# Designing a minibinder against a Bacillaceae WxL domain-containing protein

The target was a WxL domain-containing protein from Bacillaceae.

Target sequence: MKKLVTVLSVFTLSFGVFASTSFAASETSGTAQFSGGSLNIEVPASTTFTSLQLSGTVQTTTANLDNLTVVDSTGSGNGWNVKVTASPLQRTTDQYTLPENSMRLLAPTVTAGEGSSSESAIVTNGGVIDNSLGVLLLNAPEAEGKGTFNTSFAENALSLTLSPDTALAGEYSTTLTWNVVSGPAN

Starting binder: MTAEELEAEMRRLLRELLPDIDFEVEVEDAPDGRWRLKISYSGGRRPAIFELAKDPGDPDMAYFSVESVPDDPDALRVAEARLEAVREIYSR

All structures and outcomes here are computed predictions, plausible but never checked by measurement.

## The fourth strand and its approach loop

The first candidate was Phe64Glu, in the binder's fourth strand. Phe64 hydrogen-bonded through its backbone to target Phe49, and its ring lay among target Phe49, Leu52, Thr61, Leu89, Leu160, Leu162 and Tyr172. Predicted affinity fell far below that of the starting design. No reliable binding arrangement emerged, probably because burying a carboxylate in such an oily pocket is costly.

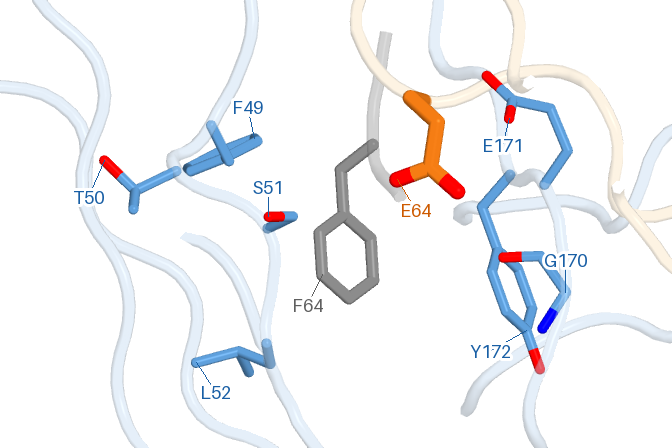
Phe64Glu overlaid on the earlier design's pose near target Phe49, Leu52 and Tyr172, with the old side chain gray, the new one orange and target residues blue. In every panel, a dashed line is a polar contact in that particular model; a bond that most other predictions lack is treated as absent in the text.

Asp58Tyr changed a binder loop residue that only grazed target Ala169. With this substitution, affinity was expected to stay about where it was. Tyrosine also just brushed Ala169, and binder Glu51 lost contact with target Thr48. The ring apparently found little to rest against, and the starting design was kept.

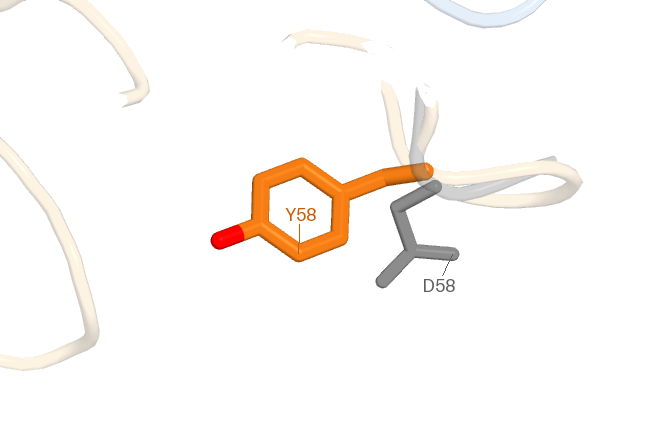
Asp58Tyr, with no target residue near enough to draw.

## The second helix and the residues around it

Tyr90Arg replaced a residue in the binder's second helix that lay against target Thr92, Thr93 and Glu171. Swapping in arginine gave a stronger predicted binder, which became the best design so far. Arg90 kept the Thr93 contact and formed a salt bridge with Glu171. That charge pairing likely explained the gain, even though binder Arg45 lost its salt bridge to target Glu42.

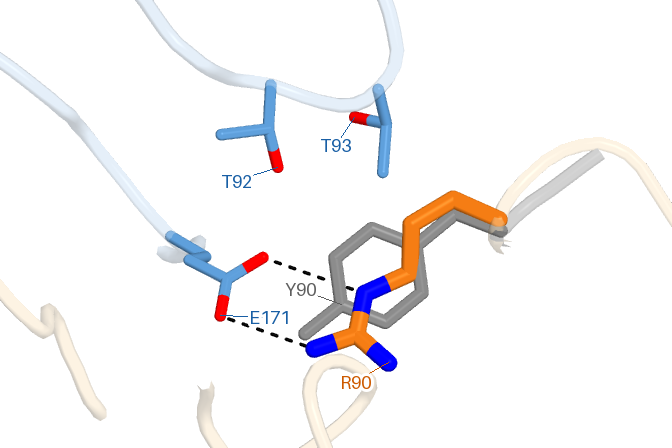
Tyr90Arg beside target Thr92, Thr93 and Glu171.

Back on the fourth strand, Met61His altered a binder residue that touched target Leu52 and Gln53 and made a backbone hydrogen bond to Gly170. Once histidine was introduced, the modelled binding became weaker than in the best design so far. His61 kept all those contacts, although neighboring binder Ala62 came away from target Leu54. A rigid, polar ring may have fitted this surface less comfortably than flexible methionine.

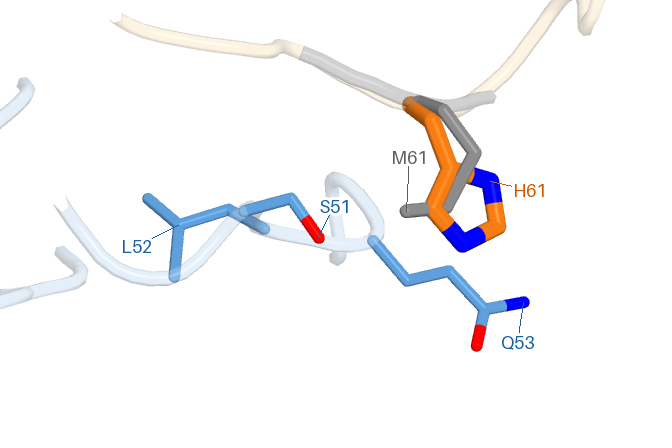
Met61His beside target Ser51, Leu52 and Gln53.

Arg92Gln changed the binder's last residue, which had no lasting contact with the target. Predicted binding improved, and the substitution was carried forward alongside Tyr90Arg. Gln92 made no lasting contact either, so the interface offered no explanation.

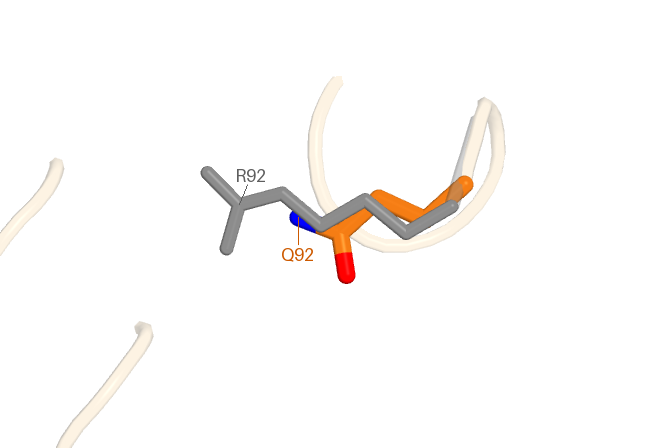
Arg92Gln, with no target residue within drawing range.

## Along the paired strands and neighboring loops

Ser42Ala removed a hydroxyl from a binder loop that made no consistent target contact at this position. Computed affinity diminished relative to the best design so far. Ala42 also stayed clear of the target, while binder Val66 gained contact with target Leu158 and binder Leu52 lost target Glu171. These distant changes did not clearly account for the result.

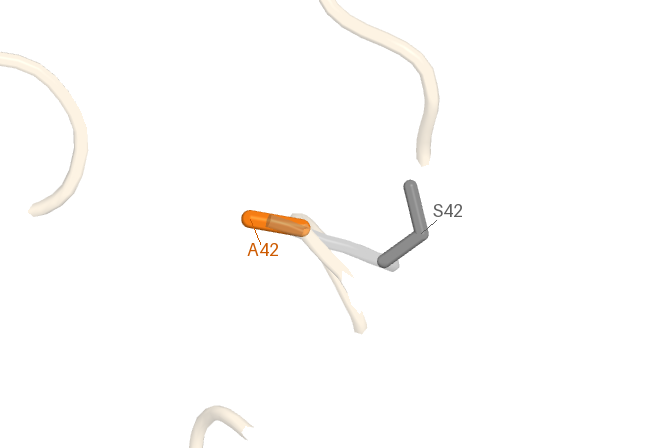
Ser42Ala, with the old binder overlaid on the new pose and no target residue close enough to show.

Glu67Thr returned to the fourth strand, where binder Glu67 formed backbone hydrogen bonds with target Thr174 and Leu176 and rested its side chain on Thr175. Affinity was predicted to decrease. Thr67 preserved the backbone bonds but lost Thr175, and contacts shifted elsewhere, with binder Leu52 and Tyr63 both leaving target Glu171. Threonine generally suits strands, but it may have been too short to cover its neighbor here.

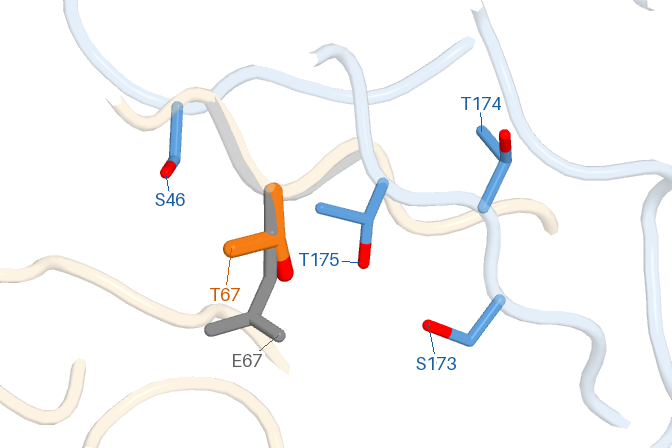
Glu67Thr with target Ser46, Ser173, Thr174 and Thr175.

Phe64Leu/Ser68Met changed the same strand in two places. Binder Phe64 filled the hydrophobic pocket, while Ser68 hydrogen-bonded to target Pro44, Ser46 and Trp178. With both swapped in, the design ended up a far weaker binder in the prediction. Leu64 still reached target Phe49, Leu89, Leu160 and Tyr172, but lost Leu52, Thr61 and Leu162. Met68 traded the hydrogen bonds for packing against target Pro44, Ala45, Ser46, Leu65, Leu176 and Trp178. An underfilled pocket and lost polar bonds could both have contributed, but neither substitution was tried alone.

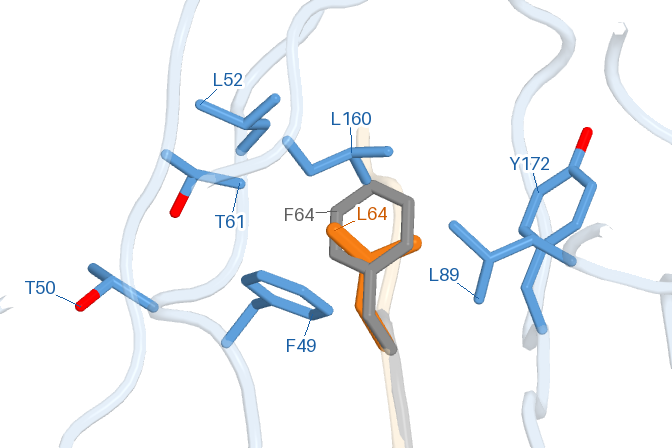
The Phe64Leu substitution among target Phe49, Leu52, Thr61, Leu89, Leu160 and Tyr172.

Met61Leu revisited the binder methionine that lay across target Leu52 and Gln53. With leucine in place, predicted binding became weaker. Leu61 retained Gln53 and the backbone bond to target Gly170, but no longer reached Leu52. Taken with the histidine result, this suggested that the site preferred a long, unbranched, flexible side chain, and that hydrophobicity alone was not enough.

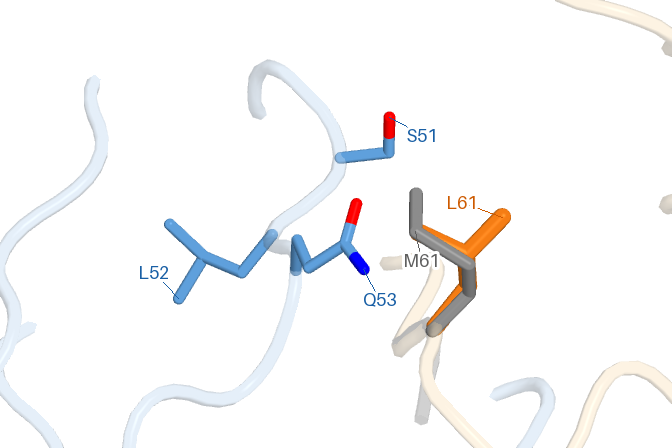
Met61Leu next to target Ser51, Leu52 and Gln53.

Ala53Asn moved to the binder's third strand, where the backbone of Ala53 hydrogen-bonded to target Glu171. Modelled binding was impaired. Asn53 lost that bond and scarcely met Glu171, and binder Leu52 and Tyr63 lost their contacts with it too. The larger side chain may have crowded the glutamate out of position.

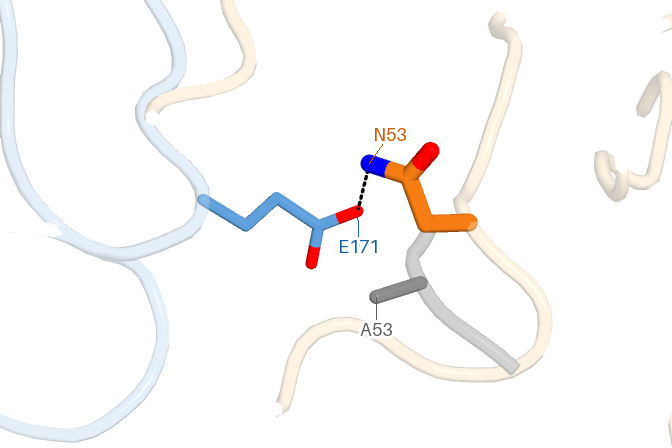
Ala53Asn beside target Glu171.

## Position 64 and the adjacent third strand

Phe64Ile put a branched aliphatic side chain in place of the binder ring that spanned the pocket from target Phe49 to Leu162 and Tyr172. Predicted affinity dropped below that of the best design so far. Ile64 kept the backbone bond but packed only against target Phe49 and Leu160. It had suitable oily chemistry, but probably lacked the reach and broad face needed to fill the space.

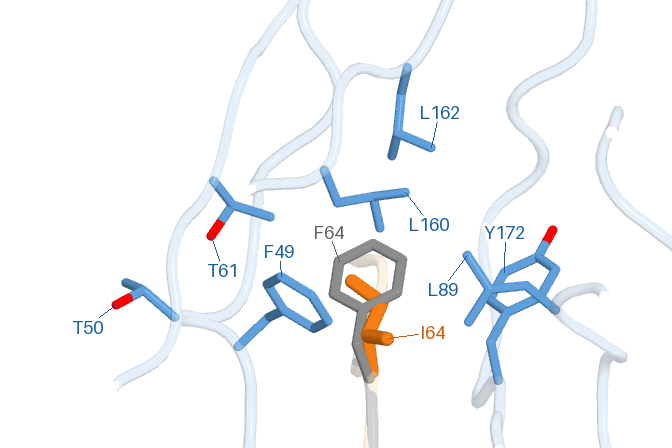
Phe64Ile among target Phe49, Thr61, Leu89, Leu160, Leu162 and Tyr172.

Phe64Arg replaced the same pocket-filling ring with a long, positively charged side chain. Affinity was expected to decrease sharply. As with glutamate, no dependable pose was found, suggesting that the pocket rejected charge of either sign.

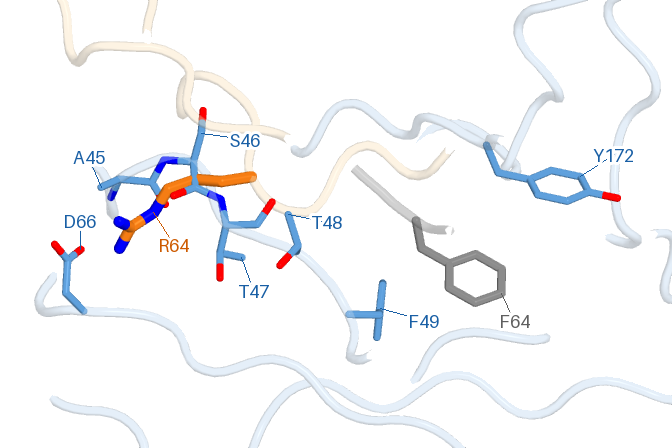
Phe64Arg overlaid on the earlier design's pose, near target Thr47, Thr48, Phe49, Asp66 and Tyr172.

Ala48Val enlarged a residue in the binder's third strand that only skimmed target Ser46. Swapping in valine left a much weaker predicted binder. Val48 made no persistent target contact, and the whole pose moved, with binder Glu67 losing target Thr175 while new contacts formed elsewhere. The extra bulk may have disturbed the binder's own packing and hence its seating, though the contacts did not establish this.

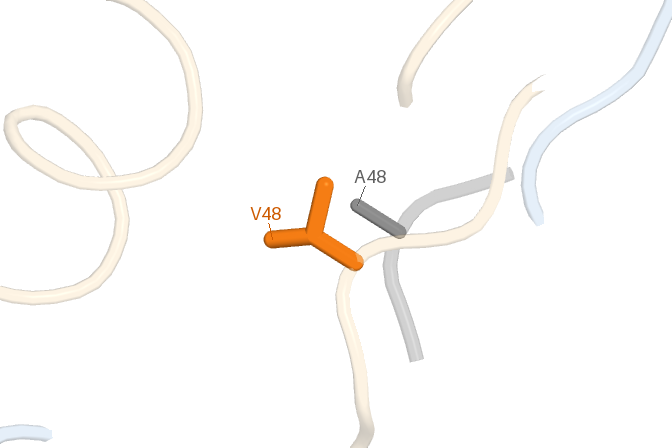
Ala48Val, with the old binder overlaid on the new pose and no target residue near enough to draw.

## The two ends of the fourth strand

Val25Leu/Asp60Val combined changes in the binder's first strand and in the loop entering its fourth. Val25 had no regular target contact, while Asp60 hydrogen-bonded to target Gln53 and paired its backbone with Leu54. Once the pair was introduced, the design became a tighter predicted binder and took over as the best design so far.

Leu25 remained away from the target, and Val60 kept the backbone bond while packing against Gln53. Binder Asp32 gained hydrogen bonds to target Ser51 and binder Arg34 met target Thr48, although some packing on target Ala45 and Glu171 was lost. Valine might have favored the strand's shape, or leucine might have improved the binder's internal packing, but their contributions could not be separated.

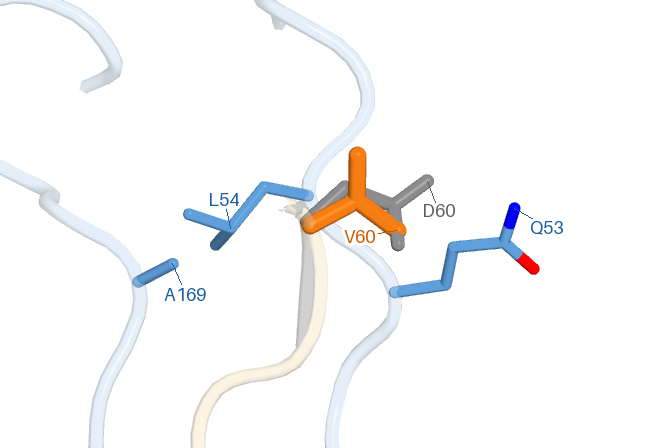
The Asp60Val substitution near target Gln53, Leu54 and Ala169.

Val60Trp then enlarged the new binder valine, which touched target Gln53 and bonded to the backbone of Leu54. Predicted binding was essentially preserved. Trp60 kept the backbone bond and lost the Gln53 contact, suggesting that this side-chain packing mattered little. Valine was retained.

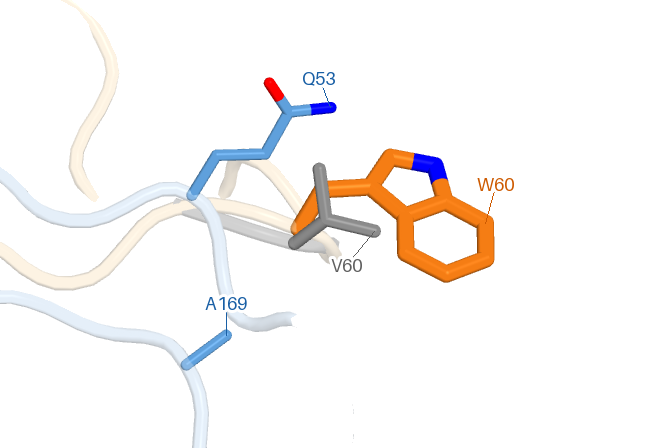
Val60Trp near target Gln53 and Ala169.

Pro70Thr changed the far end of the strand, where binder Pro70 rested against target Val43. Computed affinity declined from the best design so far. Thr70 still touched Val43, while binder Ala53 lost packing on target Glu171 and binder Arg90 lost target Thr92. Binder Tyr63 regained Glu171. Proline's rigidity may have helped hold the strand's end, since the local contact alone did not explain the drop.

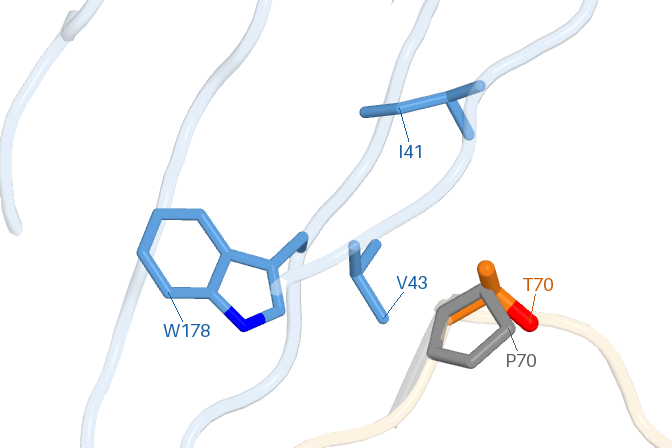
Pro70Thr with target Ile41, Val43 and Trp178.

## What this target wants from a binder

The best design overall carried Val25Leu/Asp60Val/Tyr90Arg/Arg92Gln. It was predicted to bind far better than the starting design, with a confidently modelled interface.

Final binder: MTAEELEAEMRRLLRELLPDIDFELEVEDAPDGRWRLKISYSGGRRPAIFELAKDPGDPVMAYFSVESVPDDPDALRVAEARLEAVREIRSQ

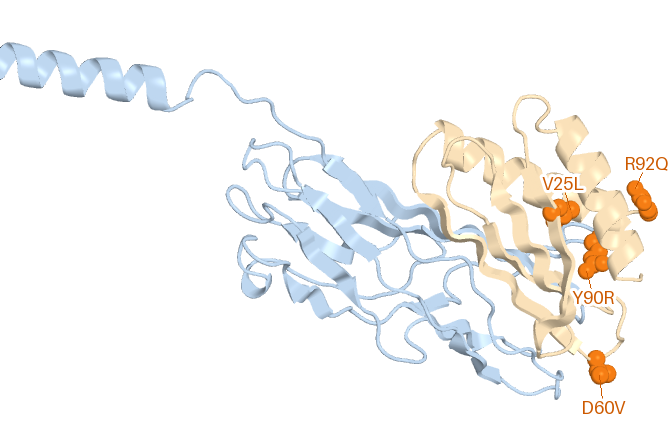
The whole final complex, with the target pale blue, the binder pale orange and side chains that differ from the start shown as orange spheres.

The predictions favored an extended binder segment, residues 60 to 71, hydrogen-bonded through its backbone to target Ser46 to Leu54 on one side and Gly170 to Trp178 on the other. Its key side chain was Phe64, a large aromatic in a hydrophobic pocket. Binder Val66 packed nearby against target Phe49, Leu158 and Leu176, though it was never varied.

Around that core, the predictions favored flexible methionine at binder position 61, glutamate at 67 reaching target Thr175, proline at 70 and arginine at 90 to pair with target Glu171. Ser68 supplied a small hydrogen-bonding side chain, but was never tested alone. Positions 58 and 60 tolerated large aromatics without benefit. Gln92 and Ser42 were preferred for reasons the contacts did not reveal.

The predictions argued most strongly against charge at binder position 64 and against enlarging Ala48. They also disfavored smaller aliphatic residues at 64, a ring or branch at 61, and extra bulk at 53, whose backbone bonded to target Glu171.